Student: What is the target, and where does the binder sit on it?

Tutor: It is HPr, a bacterial phosphocarrier protein. The site spans a largely hydrophobic helical patch, a short polar loop and the neighbouring strands.

Student: Here is the target sequence: MQQKKAKKAKGSFKVKNEKGLHTRPSTELVKCSSTFNSRIHLYYRNYTVNAKSLLGILMLAAGRGAKIRIEAIGEDAMAAIDSILDLANNKFNIKY

And here is the starting binder, a nanobody: QLQLQESGPGLVKPSETLSLTCTVSGGSVSSRGAEYGWIRQPPGKGLEWIGDISSSGIPNYNPSLENRVTISVDTSKNQFSLKLSSVTAADTAVYYCARAHLDERTGDASLVRGQGTLVTVSS

Predicted complex (target, then binder):
């Protein structure tokens, strides 16, 4: 049996939502992140949060235009990054 | 109405363990869809997420602190706690307990935070 090394993937996005990462976008982010097995972390300014923690994401208080970096580690790391970036590019499915 | 209250010593010596308790009233620490956790604000700086624990008992910790942090729940007292070991002056901050709740049916979320308690790490 071949041992697999943990995959690492990185990305970044700017928050497009007019009201920032308020409760609805943050909920969508948690839902997306939680479907993956990888460990996923968000970085904003000097702080790090687990992308699967609603409390952590809300505490970022990221406003419109905030640049968020993402790192994922695990077998589905690239899929996690791709999905999160696509979600963020679509304003976390928030039309207003 | 749901309220959170921090309790614990305001002064901790370097190298010792910082220990805080949060008492939940007006709601259950076992509520489905809830996360209970700790944040802190060092003097003159922004808020920093320390970690949280879900109603299922699975903790999530800030990677920069994870080797020193334990968050636990006491359902019989409707409380949750923070232990941060091996503290230094850099751990001086106002510590807040907090609750985030996700309503799975609507997708709406809420955040409730305690008043905060200053913990100073000093000889």
């Amino acid at each position: 049996m071949q041992q697999k090394k943990a995959k690492k993937a990185k990305g970044s996005f700017k928050v497009k939502n007019e009201k920032g990462l308020h409760t609805r976008p943050s909920t969508e982010l948690v839902k997306c992140s939680s479907t993956f097995n990888s460990r996923i972390h968000l970085y904003y300014r000097n702080y790090t949060v687990n992308a699967k923690s609603l409390l952590g994401i809300l505490m970022l208080a990221a406003g419109r235009g905030a640049k968020i970096r993402i790192e994922a580690i695990g077998e589905d790391a690239m899929a996690a990054i791709d999905s999160i970036l696509d979600l963020a590019n679509n304003k976390f499915n928030i039309k207003y | 109405q749901l309220q959170l209250q921090e309790s614990g010593p305001g002064l901790v010596k370097p190298s010792e363990t910082l220990s805080l308790t949060c008492t939940v009233s007006g709601g259950s620490v076992s509520s489905r869809g809830a996360e209970y956790g700790w944040i802190r604000q060092p003097p003159g700086k922004g808020l920093e997420w320390i970690g949280d624990i879900s109603s299922s008992g699975i903790p999530n910790y800030n990677p920069s602190l994870e080797n020193r942090v334990t968050i636990s729940v006491d359902t019989s007292k409707n409380q949750f706690s923070l232990k941060l070991s091996s503290v230094t002056a850099a751990d001086t901050a106002v510590y807040y307990c907090a609750r985030a709740h996700l309503d799975e049916r609507t997708g709406d979320a809420s955040l409730v935070r305690g008043q905060g308690t200053l913990v100073t790490v000093s000889s």

How do they meet?

Tutor: The structures and changes in binding are all predicted, not measured. Numbering is sequential along each chain, with no antibody scheme. The binder's Glu35 in CDR1 hydrogen-bonds to the backbone of HPr's Leu54 and Leu55. In CDR2, Asp52 and Asn60 hydrogen-bond to HPr's Ser53 and Asn50, respectively. CDR3 covers HPr's Thr23, Thr27, Leu54 and Leu55, while framework Trp49 lies across strand, loop and helix. Each round is compared with the reference, the best design so far.

Student: What's the likely effect of N60Q, A98D and G107E?

Tutor: Likely a large loss in binding. In the reference, Asn60 bonds to HPr's Asn50, Ala98 rests on HPr's Leu55, and the Gly107 backbone bonds to HPr's Thr27. The variant cannot be placed reliably. Burying a charge against leucine may be costly, but the three changes aren't separated.

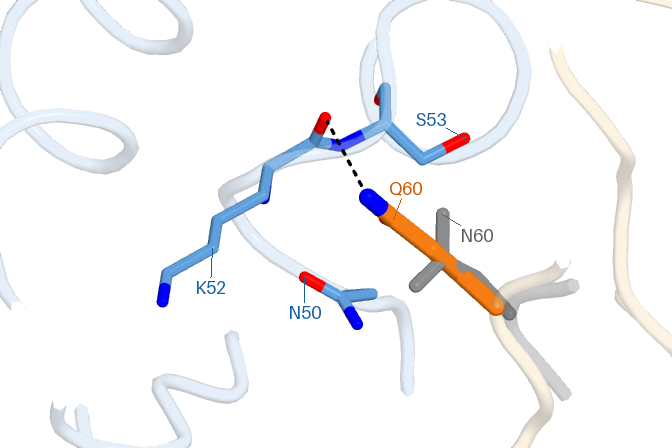
N60Q beside HPr's Asn50, Lys52 and Ser53, with the old side chain gray, the new one orange and target residues blue. Each close-up shows one of several predicted models, with close polar atoms joined by dashes; the text goes by what most predictions agree on, which may be fewer bonds.

Student: Does the variant with A34S, S54N and P59T represent an improvement?

Tutor: Yes, a predicted improvement, and it becomes the reference. None of these CDR1 and CDR2 positions touches HPr steadily, before or after. Nearby Asn60 gains contact with HPr's Ser53, so the benefit may come indirectly, through loop shape.

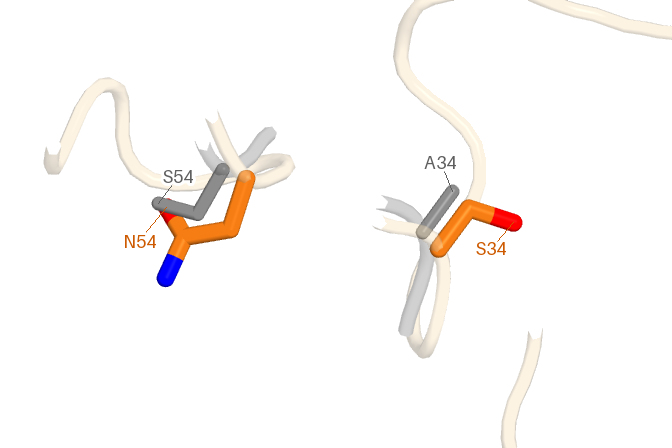
A34S and S54N, with no target residue near enough to draw.

Student: If E35Y and G37M were adopted, would they be worth keeping?

Tutor: No, predicted binding declines sharply, and no dependable arrangement emerges. Tyrosine removes the carboxylate that bonds to the backbone of HPr's Leu54 and Leu55, while methionine adds bulk where Gly37 grazes the latter. Either could upset the fit of CDR1.

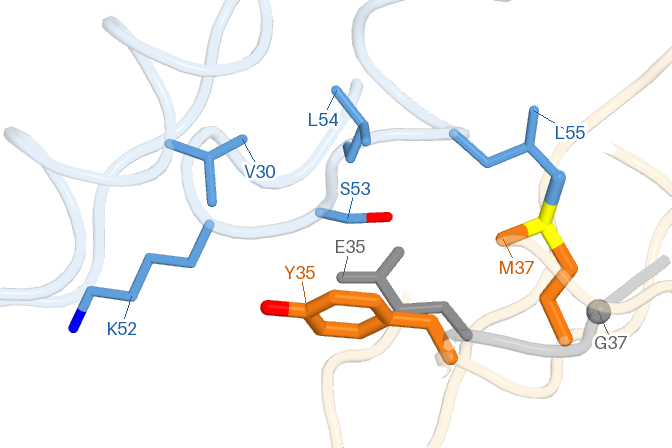
E35Y and G37M with HPr's Val30, Lys52, Ser53, Leu54 and Leu55.

Student: So if I introduce D52E and A109P, does binding go down?

Tutor: Yes, it is predicted to drop steeply, leaving the binder's position uncertain. Asp52 bonds to HPr's Ser53 and lies against its Leu55, and the longer glutamate may overshoot. Proline could also distort CDR3 where Ala109 meets HPr's Thr23.

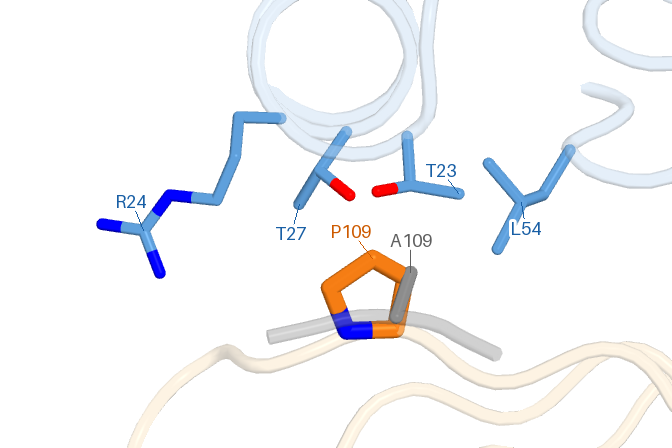
A109P with HPr's Thr23, Arg24, Thr27 and Leu54.

Student: Do D52N and L111I reduce the binder's affinity?

Tutor: Yes, predicted affinity decreases greatly. Yet Asn52 keeps the aspartate's contacts, Ile111 settles against HPr's Leu55 where Leu111 only brushes its Leu55 and Met59, and the binder's Glu66 gains a salt bridge to HPr's Arg39. The contacts don't explain the loss, though the charge at position 52 may matter.

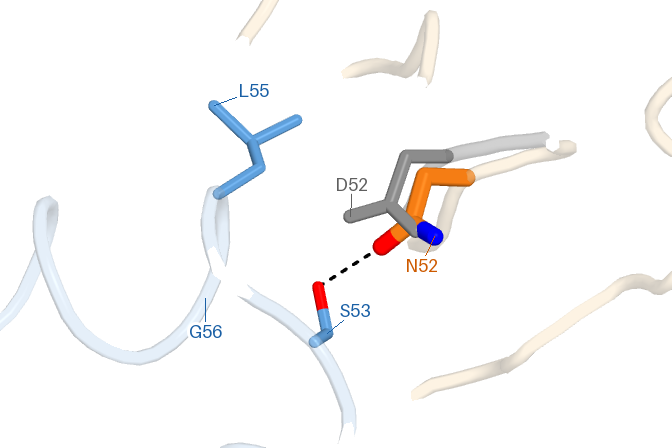
D52N with HPr's Ser53, Leu55 and Gly56.

Student: Can you tell me whether H101Y and A109T damage the interface?

Tutor: Yes, modelled binding suffers badly. In CDR3, residue 101 skims HPr's Leu54 either way, while residue 109 shifts from HPr's Thr23 to that leucine. The branched threonine might displace the loop, but its effect isn't isolated.

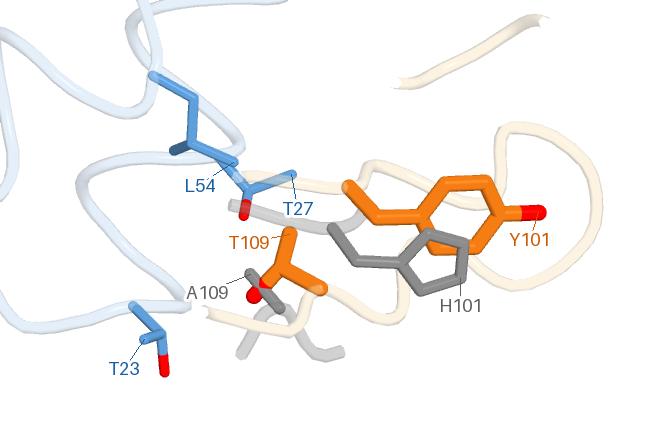
A109T and H101Y with HPr's Thr23, Thr27 and Leu54.

Student: What's the likely effect of Y36W and D108G?

Tutor: A predicted gain, and both join the reference. Residue 36 has no lasting contact with HPr in either form. Asp108 gives up a salt bridge to HPr's Arg24, and the glycine merely grazes HPr's Thr27, so contacts don't account for the gain. Perhaps glycine eases the CDR3 turn, or tryptophan steadies the binder itself.

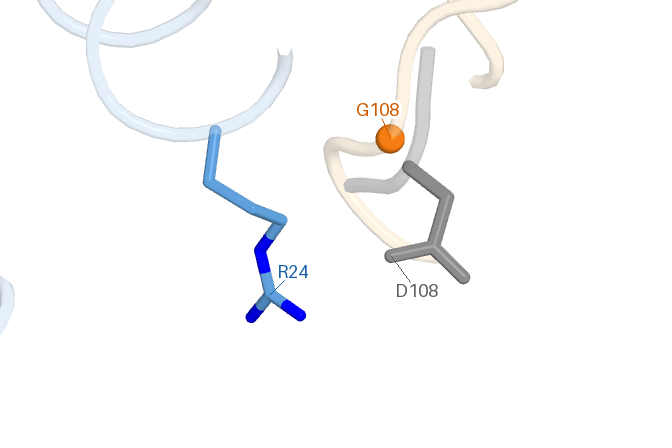
D108G with HPr's Arg24.

Student: Does L111Y represent an improvement?

Tutor: No, a large predicted regression. Leu111 only just reaches HPr's Leu55 and Met59, whereas tyrosine presses against both. More contact need not help: the ring may crowd this hydrophobic patch or bury its hydroxyl without a partner.

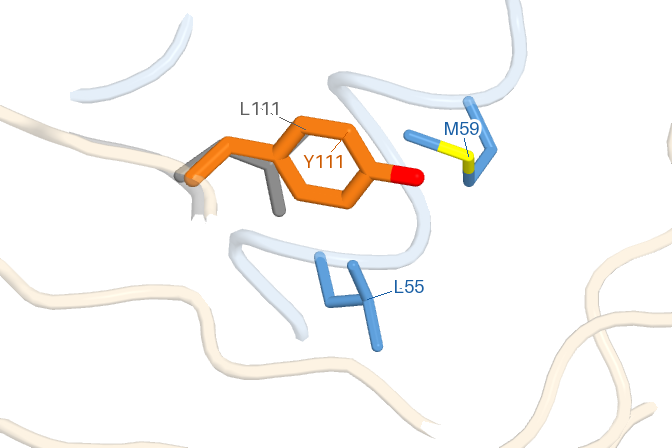
L111Y with HPr's Leu55 and Met59.

Student: Would A100W and A109V be worth keeping?

Tutor: No, computed binding declines steeply, with no trustworthy placement. Ala100 fits against HPr's Leu54 and Leu55, and Ala109 against its Thr23. The replacements are hydrophobic too, so size is the more plausible problem.

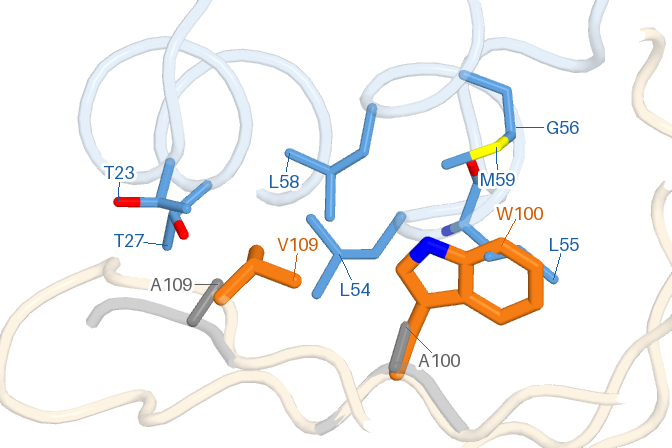
A100W and A109V laid onto the reference's pose, with HPr's Thr23, Thr27, Leu54, Leu55, Gly56, Leu58 and Met59.

Student: So if I introduce G107L with L111Y, does binding go down?

Tutor: Yes, it drops heavily in the prediction. The Gly107 backbone bond to HPr's Thr27 gives way to faint contact with its Thr27 and Lys31. Tyr111 again leans on HPr's Leu55 and Met59, and since it is harmful alone, the leucine's share is unclear.

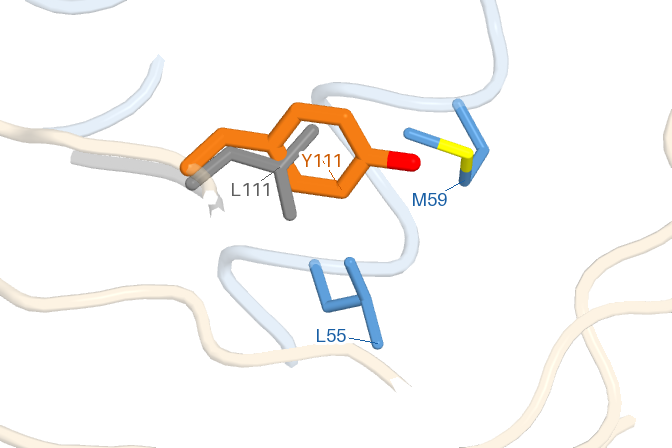
L111Y beside HPr's Leu55 and Met59.

Student: Does N60Y reduce affinity?

Tutor: No, predicted affinity increases greatly, and Tyr60 enters the reference. Asn60 touches HPr's Asn50 and Ser53, hydrogen-bonding to the former. Tyrosine loses that bond but keeps both contacts and reaches HPr's Lys52. A broad ring covering this loop, perhaps along the lysine's carbon chain, seems worth more than the bond.

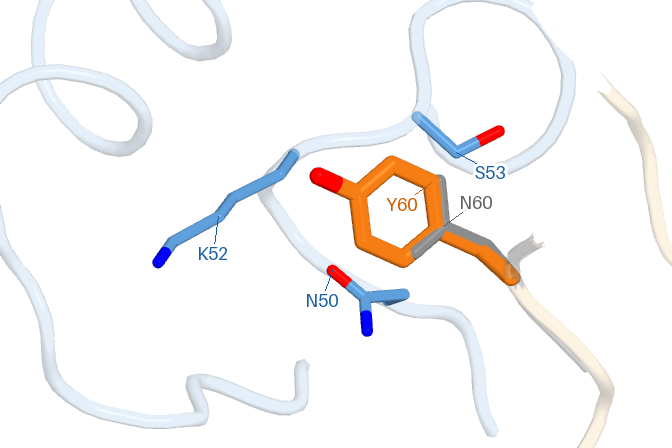
N60Y with HPr's Asn50, Lys52 and Ser53.

Student: Can you tell me whether G37V and A109T damage the interface?

Tutor: Yes, binding is expected to suffer severely, and no convincing complex forms. Gly37 sits just beside HPr's Leu55, and Ala109 on its Thr23. Both changes put branched side chains where there is probably little room.

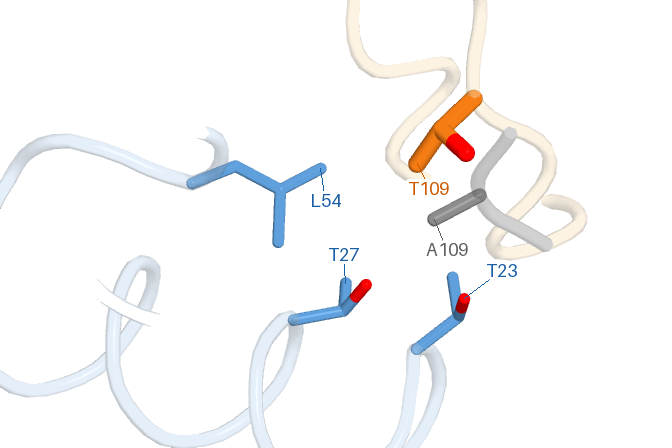
A109T with HPr's Thr23, Thr27 and Leu54.

Student: What's the likely effect of E35R, L102Y and A109G?

Tutor: No real change is predicted, so the reference stays. Arg35 still touches HPr's Ser53 but loses the glutamate's backbone bonds. Tyr102 meets HPr's Thr27 as leucine does, and Gly109 loosens its hold on HPr's Thr23. Meanwhile Gly107 regains a backbone bond to HPr's Thr27 that the current reference lacks, so gains may offset losses.

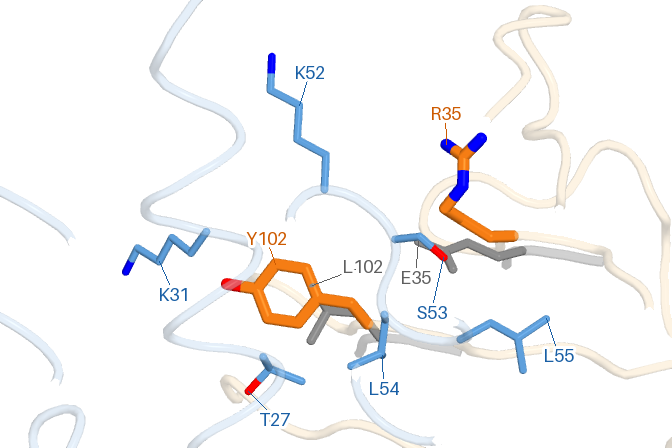
E35R and L102Y with HPr's Thr27, Lys31, Lys52, Ser53, Leu54 and Leu55.

Student: Does A100K represent an improvement?

Tutor: No, a large predicted regression, with no reliable docking arrangement. Alanine's methyl group nestles against HPr's Leu54 and Leu55. Lysine brings both length and charge, and that snug, oily spot probably suits neither.

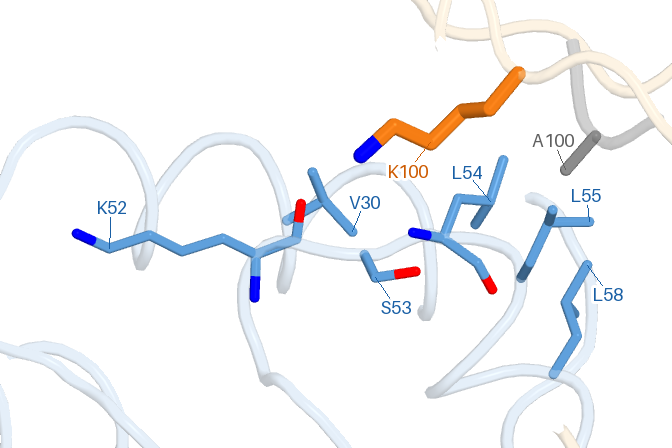
A100K with HPr's Val30, Lys52, Ser53, Leu54, Leu55 and Leu58.

Student: If Y60M and A98M were adopted, would they be worth keeping?

Tutor: No, predicted binding declines. Met60 keeps tyrosine's partners, HPr's Asn50, Lys52 and Ser53. Met98 meets HPr's Leu55 as alanine does, but Asp52 loses touch with that leucine. Extra bulk at 98 may nudge it away, or a flexible chain at 60 may serve less well than a ring.

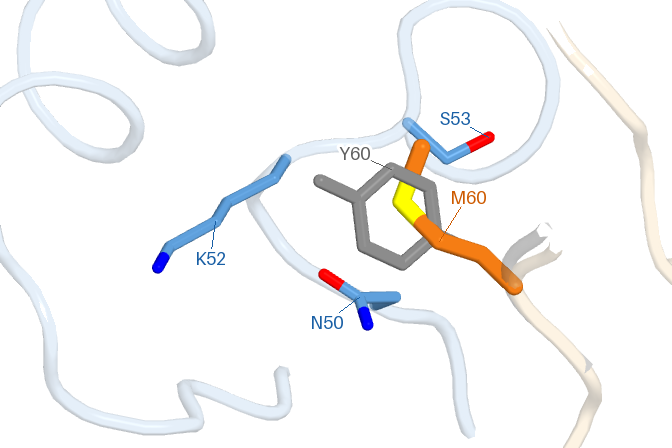
Y60M with HPr's Asn50, Lys52 and Ser53.

Student: So if I introduce L102F, does binding go down?

Tutor: No, it is predicted to hold steady, and the reference keeps leucine. Both side chains rest on HPr's Thr27, so this CDR3 position apparently has room for a ring but gains nothing from it.

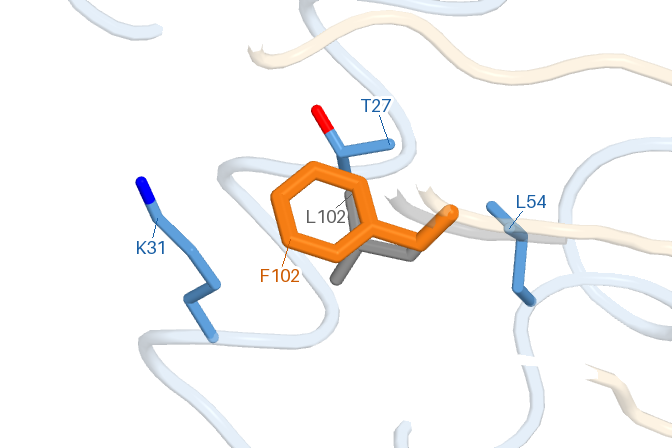
L102F with HPr's Thr27, Lys31 and Leu54.

Student: Does G107S reduce affinity?

Tutor: No, computed affinity seems steady, and glycine stays. Gly107 lightly brushes HPr's Arg24 and Thr27, while serine hydrogen-bonds to its Lys31. Such a bond may do little more than replace bonds to water.

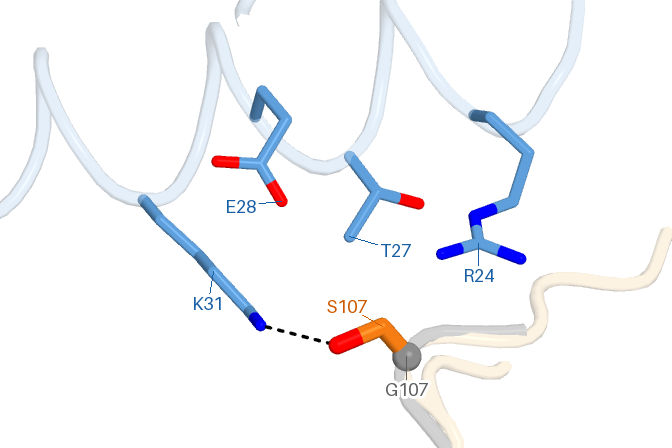
G107S with HPr's Arg24, Thr27, Glu28 and Lys31.

Student: Can you tell me whether E35R and D52N damage the interface?

Tutor: Yes, predicted binding suffers greatly. Arg35 holds none of the glutamate's contacts, and Asn52 keeps the bond to HPr's Ser53 but leaves its Leu55. E35R is tolerated in other company, whereas both rounds with D52N fare badly. That casts suspicion on D52N without isolating it.

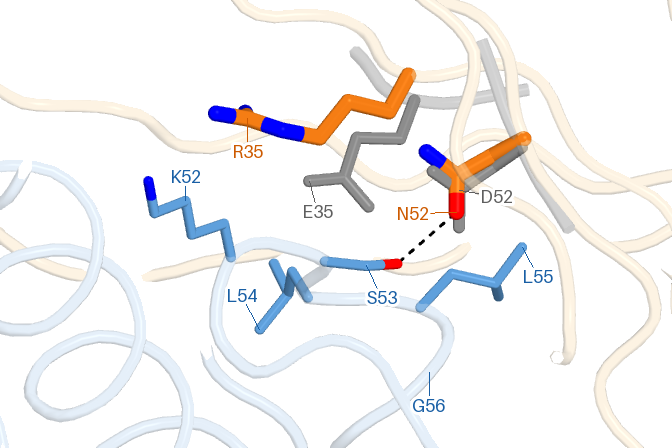
E35R and D52N with HPr's Lys52, Ser53, Leu54, Leu55 and Gly56.

Student: What's the likely effect of Y60H and L102I?

Tutor: Likely no real change in predicted binding, so neither is kept. His60 retains HPr's Asn50 and Lys52 but loses its Ser53, while Ile102 keeps HPr's Thr27 and adds its Leu54. The smaller ring may suffice, or the two effects may cancel.

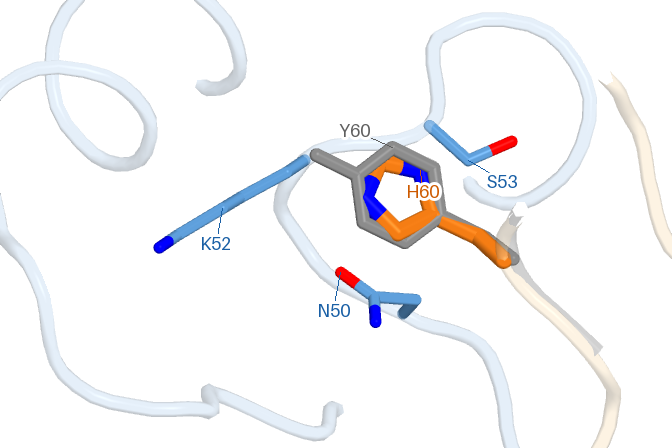
Y60H with HPr's Asn50, Lys52 and Ser53.

Student: Which design comes out best overall?

Tutor: The one carrying A34S, Y36W, S54N, P59T, N60Y and D108G. It is predicted to bind far better than the start, with a confidently modelled interface.

Its sequence is: QLQLQESGPGLVKPSETLSLTCTVSGGSVSSRGSEWGWIRQPPGKGLEWIGDINSSGITYYNPSLENRVTISVDTSKNQFSLKLSSVTAADTAVYYCARAHLDERTGGASLVRGQGTLVTVSS

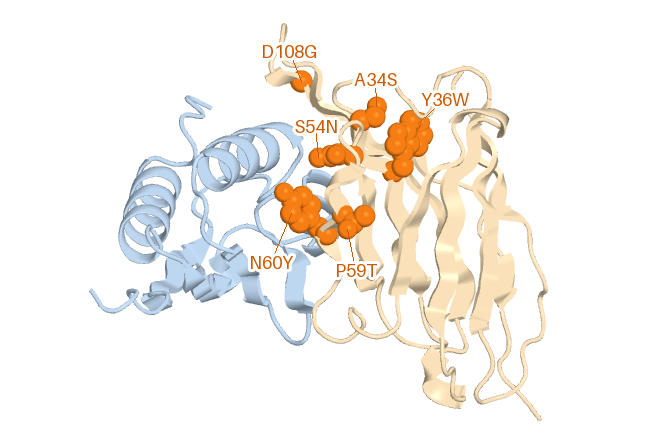
The whole final complex, with HPr pale blue, the binder pale orange and side chains that differ from the start as orange spheres.

Student: So what does this target want from a binder?

Tutor: The predictions favor a close fit around HPr's Leu54 and Leu55, made by the binder's small Ala98 and Ala100. Framework Trp49, Ile39 and Pro63 extend the interface, though no round varies them. At binder position 60 they favor a ring, with tyrosine spanning HPr's Asn50, Lys52 and Ser53. Asp52 appears the best-suited partner tried for HPr's Ser53, and Glu35 bonds to the adjoining backbone, though it is replaceable in one combination. Position 102 accepts several bulky side chains against HPr's Thr27.

The clearest things to avoid are lysine at binder position 100 and tyrosine at 111. Combined changes also argue, less directly, against enlarging Gly37, Ala98 or Ala109, or altering Asp52. Overall, the predictions reward side chains that fit the available space more than they reward an added hydrogen bond or salt bridge.